User: A tyrosine on a helix sits beside a hydrophobic patch of strands in my target, the ribonuclease P protein component from Mogibacterium. What suits a nanobody at this site?

Target: MLRKSTLRKQQDFKLAYNKGESKVSRFMVVIYRKNNLPYSRIAYVSSKKVGNSVKRNRSRRLMKESYRLLNRRIRNGYDVVFIARNSINGHKCDEVRRSMYGVLRAANLLDSKGL

Starting nanobody: EVQLLESGGGLVQPGGSLRLSCAASGRTDGIFIMAWFRQAPGKERELVSEIFFSGIAFYADSVKGRFTISRDNSKNTLYLQMNSLKPEDTAVYYCNAEDLATTDSTEYWGQGTLVTVSS

In silico complex, binder last:
């Protein structure tokens, strides 16, 4: 079952890509756009440049697990797309999670923890 | 369906410059990432540079500081300015476009344009 917090529709991806802002870190690019909803929607994408289907699937799993393990959430009201870079190949979740934290901080997308 | 047409390849002396162009046509409204790849004789095709719709660009270490990728989103055209060319830059250069989608992406390739760097 797909959650409301998952970005799914092609039109919403196109809006994020064409109108959104972006930040880059070692292992990923984050694309983000305000969505005017009371919640954020997240997608994990792997370009063909990452490699074959095994590498692409692994890259998506790494980013998804990295977000699950963050101690902060993405603030509400954003559509967010994480795009794996091929540099992610051969790296482990802890490294990817640190890269994800950095890109979210640079994008000012981290919630106010404890507030 | 997206079609890609490269131009601008040719013969140039070491230290010279060339500008490659790639015109995209067809259903281009979903093309988010564009890139240049190259393949020298006997070698694997390698990523030279890629550029996102936003203008964020990445370069292979071997071309940083010498090559500049750019795109004109209104014309759906990709460019590669190649300066300070070296014999090792000799290759067929391929335009690549990628339509990112919710489940997987679709790649499109041009036929390639030959760049020869030789005295």
């Amino acid at each position: 079952m797909l959650r409301k917090s998952t970005l799914r529709k092609q039109q919403d991806f196109k809006l994020a890509y064409n109108k959104g802002e972006s930040k880059v870190s070692r292992f990923m690019v984050v694309i983000y756009r305000k969505n005017n909803l009371p919640y954020s929607r997240i997608a994990y994408v792997s370009s063909k440049k990452v490699g074959n289907s095994v590498k692409r699937n692994r890259s998506r799993r790494l980013m998804k697990e990295s977000y699950r393990l963050l101690n902060r959430r993405i603030r509400n009201g954003y559509d967010v797309v994480f795009i794996a870079r091929n540099s992610i190949n051969g790296h482990k979740c802890d490294e990817v999670r640190r890269s994800m934290y950095g890109v979210l901080r640079a994008a000012n997308l981290l919630d106010s923890k404890g507030l | 369906e997206v079609q890609l047409l490269e131009s601008g390849g040719g013969l140039v002396q070491p230290g010279g410059s060339l500008r490659l162009s790639c015109a995209a046509s067809g259903r281009t409204d979903g093309i988010f990432i564009m890139a240049w790849f190259r393949q020298a004789p006997g070698k694997e095709r390698e990523l030279v540079s890629e550029i996102f719709f936003s203008g964020i660009a990445f370069y292979a270490d071997s071309v940083k500081g010498r090559f500049t990728i750019s795109r004109d989103n209104s014309k759906n055209t990709l460019y590669l300015q190649m300066n300070s060319l070296k014999p090792e830059d000799t290759a067929v250069y391929y335009c690549n476009a990628e339509d990112l989608a919710t489940t997987d992406s679709t790649e499109y390739w041009g036929q390639g344009t030959l760049v020869t760097v030789s005295s």

Reply: The structures and outcomes here all come from computation, and none has been checked by experiment. With each chain numbered sequentially, not by an antibody scheme, that tyrosine is target Y17, and binder F32 and L100 rest against it. Binder F52 and F58 cover target V29, while binder E98 and E107 pair with target K49.

User: What does F32D+A101W do?

Reply: It is computed to be unfavorable. In CDR3, W101 gains contact with target F13 and V45, but in CDR1, D32 loses the ring's packing on target I31 and I83. Aspartate probably suits that nonpolar surface poorly.

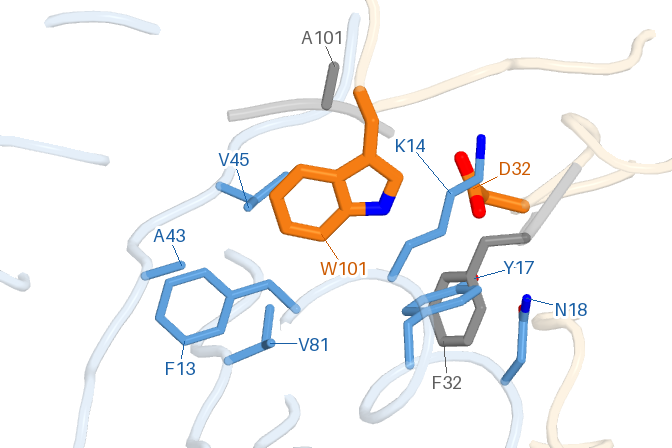
F32D+A101W near target F13, Y17 and V45, with old side chains gray, new ones orange and target residues blue. Each close-up shows one of several predicted models, with close polar atoms joined by dashes; the text counts only contacts that most of the models share.

User: And I56V+S105L?

Reply: This pair is computed to be strongly unfavorable. Binder I56 lay against target S22, and the S105 backbone bonded to target K48. No reliable binding arrangement emerges, so the cause is unclear.

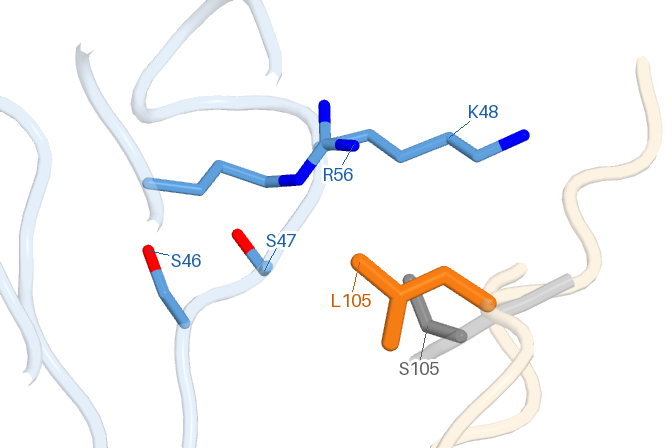
S105L beside target S46, S47 and K48.

User: What about F32I+D104E?

Reply: The computed effect is neutral, so the start stays. I32 keeps target Y17 but loses I31 and I83, while E104 only grazes target R60. The contacts don't explain why that loss is tolerated.

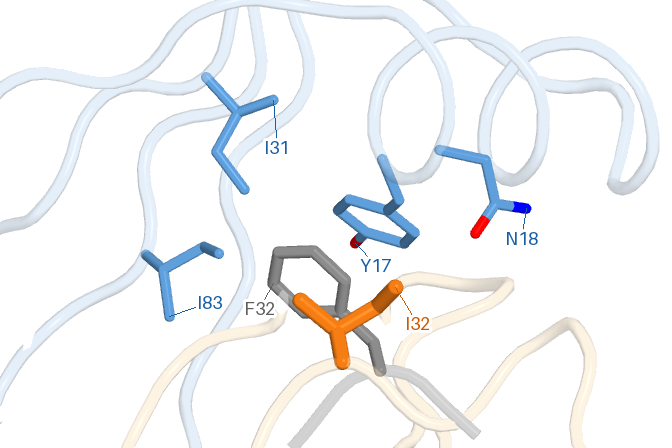
F32I with target Y17, I31 and I83.

User: How does F52Q+F53W+F58L fare?

Reply: It is computed to be very unfavorable, with no dependable placement. These CDR2 phenylalanines covered target N18, V24, V29, I83 and R85. Losing two rings from the strands may be responsible, though no replacement is isolated.

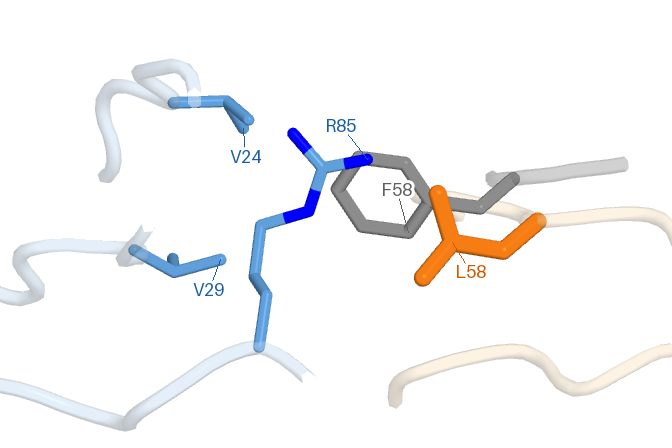
F58L with target V24, V29 and R85.

User: F32V+F58Y?

Reply: That design is computed to be unfavorable. Y58 keeps the same neighbors, whereas the shorter V32 retains only target Y17. The neutral design with I32 lost the same packing, so that alone is an incomplete explanation.

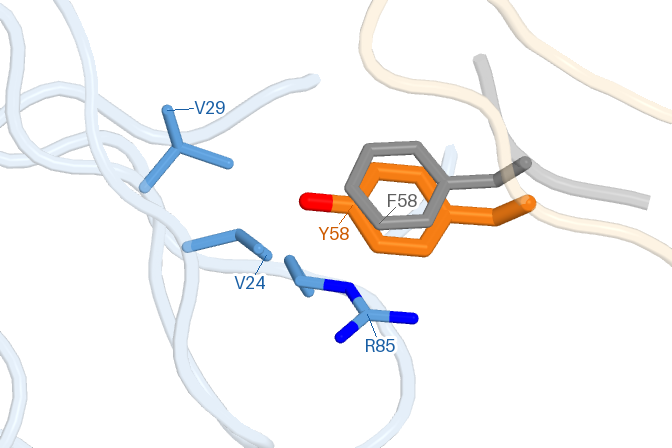
F58Y beside target V24, V29 and R85.

User: What happens with F53I+N96D+T102I?

Reply: It computes as essentially unchanged and is not kept. Binder position 96 trades a hydrogen bond for a salt bridge with target K49, and I102 lies against target R8 and F13. However, I53 only brushes target N18, and binder D29 loses its salt bridge to target K14. Gains and losses may cancel.

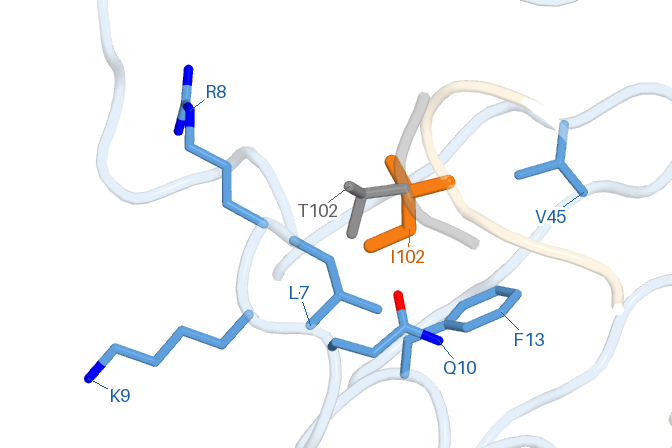
T102I among target R8, Q10 and F13.

User: And F53R+I56T?

Reply: Together they are computed to be unfavorable. R53 still meets target N18, and position 56 shifts from target S22 to V24. These modest changes offer no clear cause.

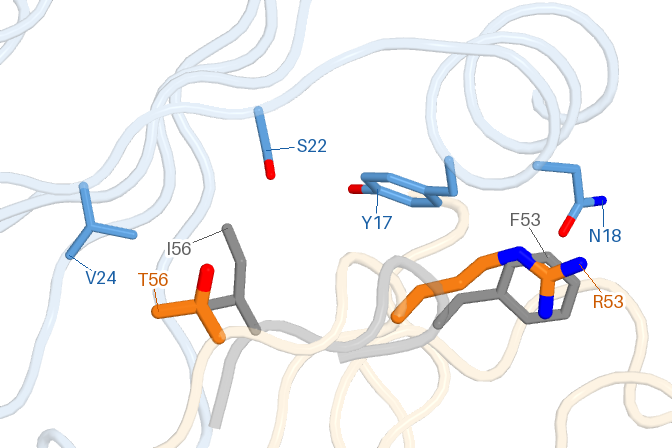
F53R+I56T near target N18, S22 and V24.

User: What about T103I+S105T?

Reply: This is computed to be favorable and becomes the best design so far. Binder position 103, previously without a steady partner, now lightly touches target F13 and V45. T105 keeps the backbone hydrogen bond to target K48 and adds another, while binder D104 gains a salt bridge to that lysine. Either replacement could be helping to seat CDR3.

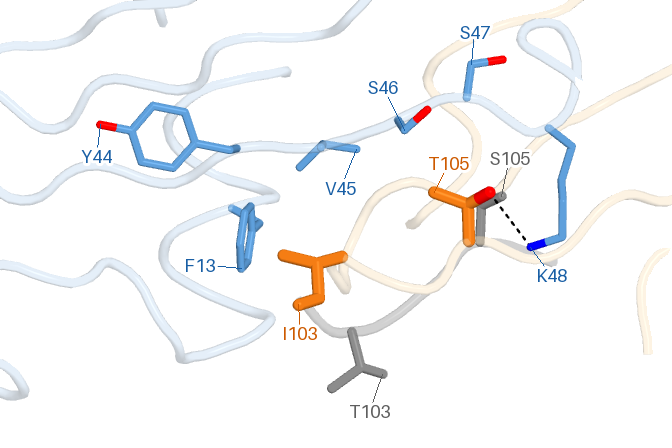
T103I+S105T with target F13, V45 and K48.

User: From there, F58N+T105Q?

Reply: The result is computed to be strongly unfavorable. N58 hydrogen-bonds to target R85 but abandons V24 and V29. Q105 reaches the backbone of target S46, and binder D104 loses its salt bridge. The new polar bonds apparently cannot cover those losses.

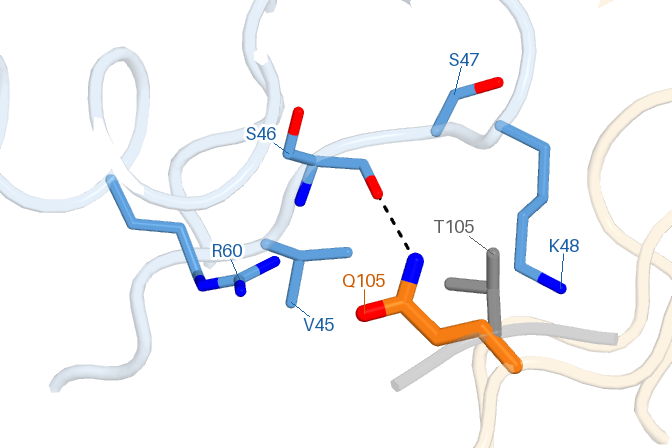
T105Q beside target S46 and K48.

User: How about D29E+F58Y+L100V?

Reply: These are computed to be highly unfavorable. E29 loses the salt bridge to target K14, Y58 keeps only target R85, and V100 holds target Y17 without reaching V45 or I83. Thinner hydrophobic coverage is a plausible cause.

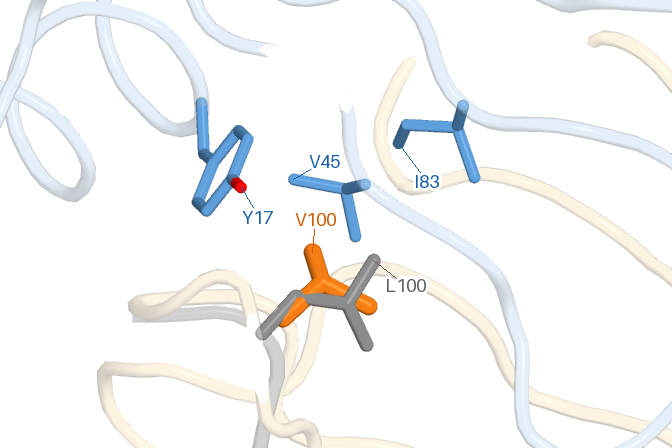
L100V with target Y17, V45 and I83.

User: D29S+F53P?

Reply: It is computed to be markedly unfavorable. S29 cannot form the salt bridge to target K14, and position 53 moves from target N18 to Y17. Binder F32 comes off that tyrosine and binder L100 leaves target V45 and I83, suggesting a wider disturbance.

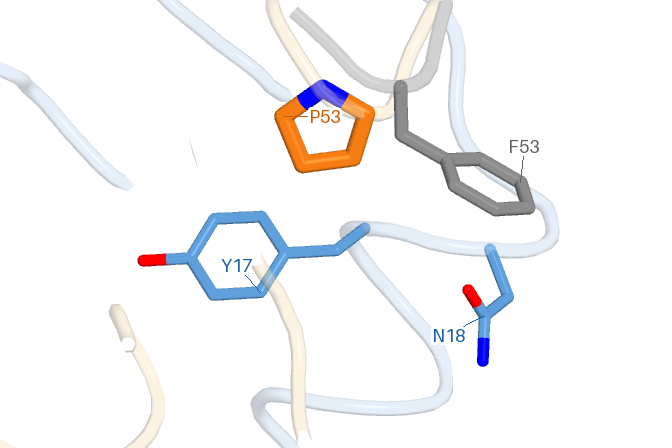
F53P near target Y17 and N18.

User: What does D29K+F52Y+E98Y give?

Reply: A design computed to be strongly unfavorable, with no trustworthy pose. Binder D29 and E98 paired with target K14 and K49, and F52 covered target V29 and I83. Removing both acids probably hurts against this lysine-rich surface.

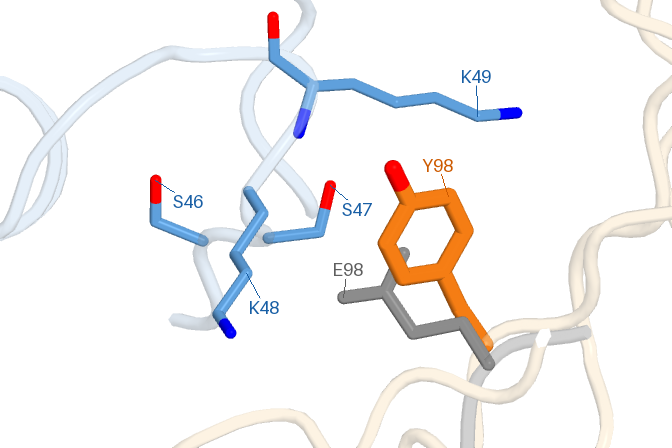
E98Y beside target S47, K48 and K49.

User: And F52D+T105V?

Reply: This pair is computed to be very unfavorable, and its placement is uncertain. D52 puts charge where a ring met target V29 and I83, and V105 lacks the hydroxyl that bonded to target K48. Either could matter.

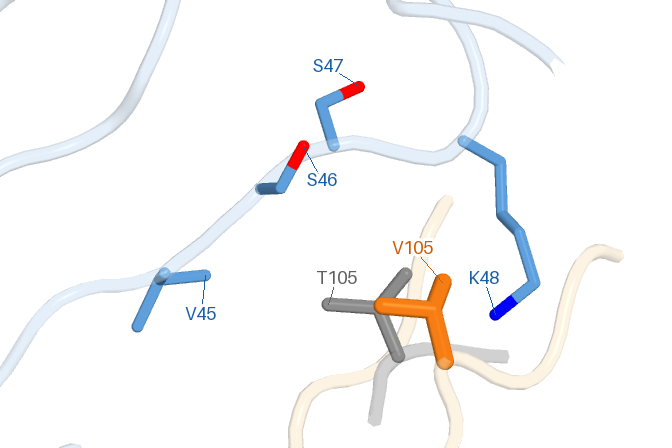
T105V laid onto the earlier design's pose, near target S46 and K48.

User: What about F58Y+E98N+L100F?

Reply: The combination is computed to be heavily unfavorable, leaving no reliable complex. Binder F58 and L100 packed on the strands, while E98 engaged target S47, K48 and K49. Losing that charge is a suspect, but it is not isolated.

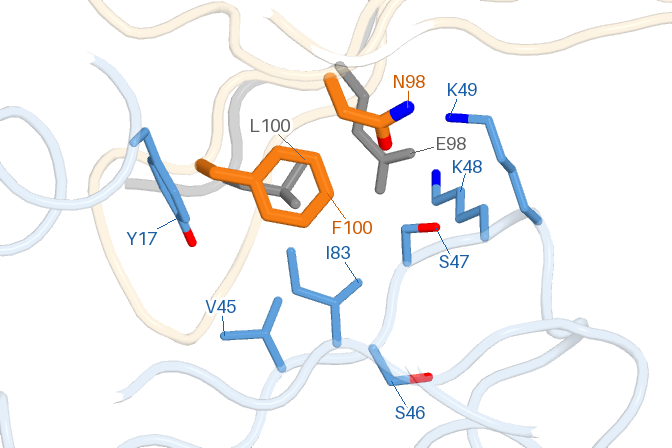
E98N+L100F with target Y17, K48 and K49.

User: F53Y+L100F?

Reply: It is computed to be unfavorable. Y53 stays on target N18, and F100 keeps leucine's contacts with target Y17, V45 and I83 while adding S47. The contacts don't account for the decline.

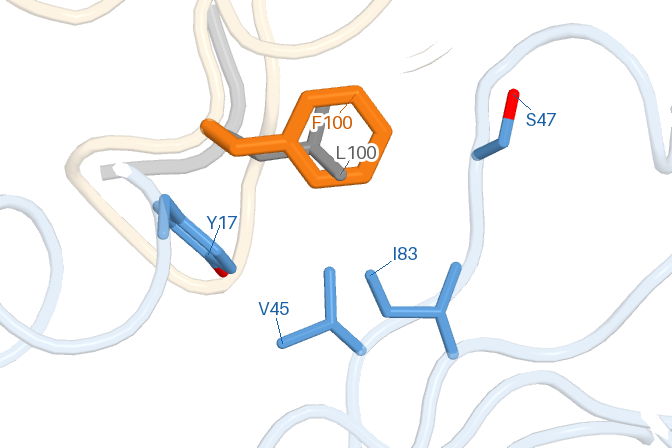
L100F among target Y17, V45, S47 and I83.

User: How does F52Y+L100M do?

Reply: Computed to be favorable, it becomes the best design so far. Y52 keeps target V29 but leaves I83. M100 retains target Y17 and I83 and exchanges V45 for S47. Flexible methionine may fit well alongside the new tyrosine, though the contacts show no obvious gain.

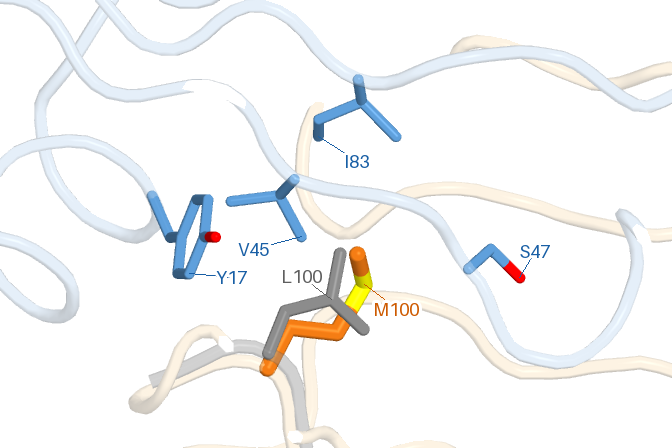
L100M among target Y17, V45, S47 and I83.

User: On that design, M100F+T105S?

Reply: These are computed to be strongly unfavorable. F100 gains target V45 but loses I83, S105 keeps only its backbone bond to target K48, and binder T102 leaves target Q10. CDR3 may sit less securely.

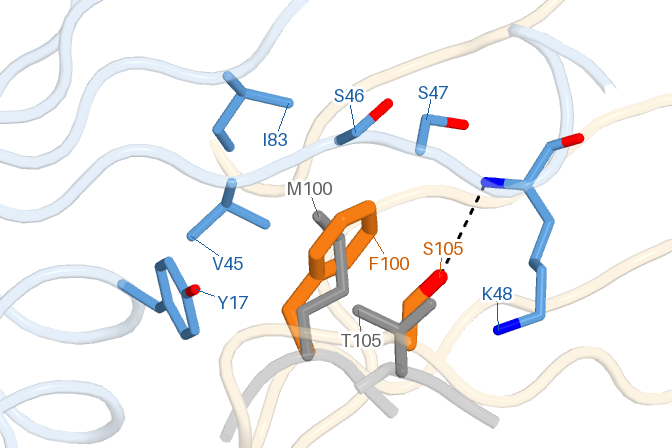
M100F+T105S with target Y17, V45, K48 and I83.

User: And F53K+T102G+T105S?

Reply: The set is computed to be unfavorable. K53 hydrogen-bonds to target N18 instead of packing there, and G102 gives up target Q10. Target K48 loses both the side-chain bond from binder position 105 and the salt bridge from binder D104, which may contribute.

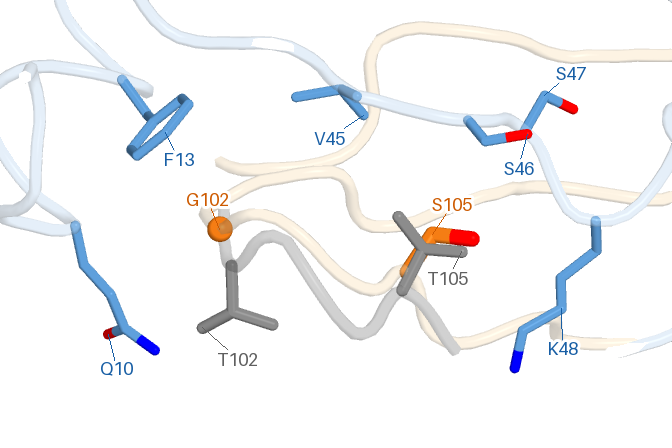
T102G+T105S near target Q10, F13 and K48.

User: What about I56T+M100F+T102G?

Reply: This design is computed to be favorable and is carried forward. T56 adds a hydrogen bond to the backbone of target S22, F100 covers target Y17, V45 and I83, and the G102 backbone bonds to target Q10 and Y17. Binder E50 gains a salt bridge to target R85 as binder D29 loses its own to target K14. Each replacement appeared earlier in an unfavorable design, so context seems to matter; perhaps glycine lets the loop accommodate the ring.

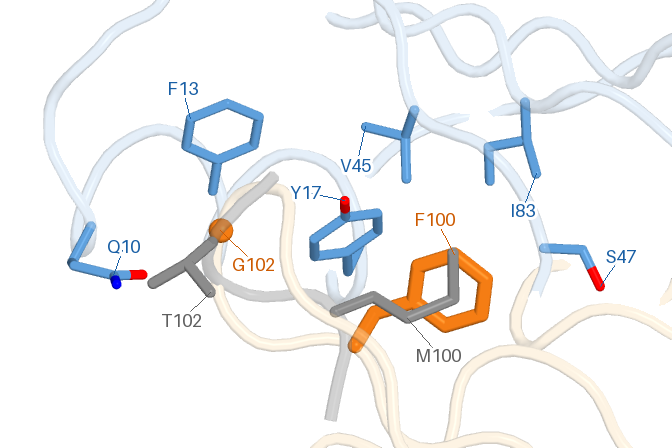
M100F+T102G with target Q10, Y17, V45 and I83.

User: Which design is best overall?

Reply: The one carrying F52Y+I56T+L100F+T102G+T103I+S105T, computed to be far more favorable than the start, with a confidently predicted interface.

Final nanobody: EVQLLESGGGLVQPGGSLRLSCAASGRTDGIFIMAWFRQAPGKERELVSEIYFSGTAFYADSVKGRFTISRDNSKNTLYLQMNSLKPEDTAVYYCNAEDFAGIDTTEYWGQGTLVTVSS

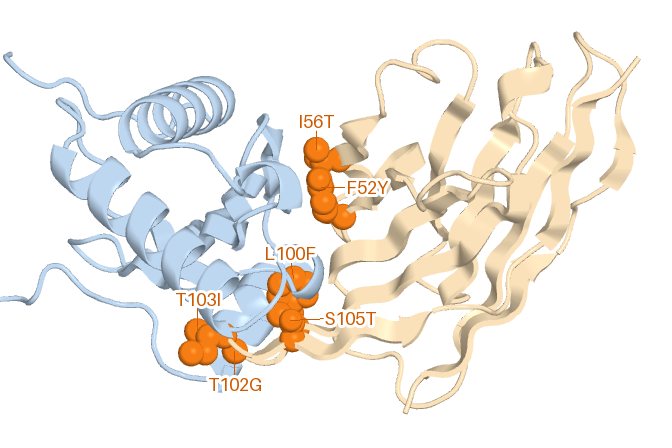
The whole final complex, target pale blue and binder pale orange, with side chains that differ from the start as orange spheres.

User: So what does this target want from a binder?

Reply: The predictions favor a hydrophobic center with polar edges. Binder F32 and F100 cover target Y17 and the neighboring strands, with I103 against target F13 and V45. Position 100 also takes leucine or methionine; phenylalanine is favored only alongside T56 and G102. Aromatic Y52 and F58 suit the surface around target V24, and binder S54 and T56 hydrogen-bond to target S22.

Binder E98 and E107, supported by N96, meet the target's K48 and K49 region, and binder E50 pairs with target R85. Every improved design has threonine at 105.

The predictions disfavor designs that remove the acid at binder position 98, put nonaromatic polar residues at 52 or 58, use tyrosine at 58, shrink 100 to valine or place proline at 53. Because the replacements always come in groups, these preferences are inferences from combinations.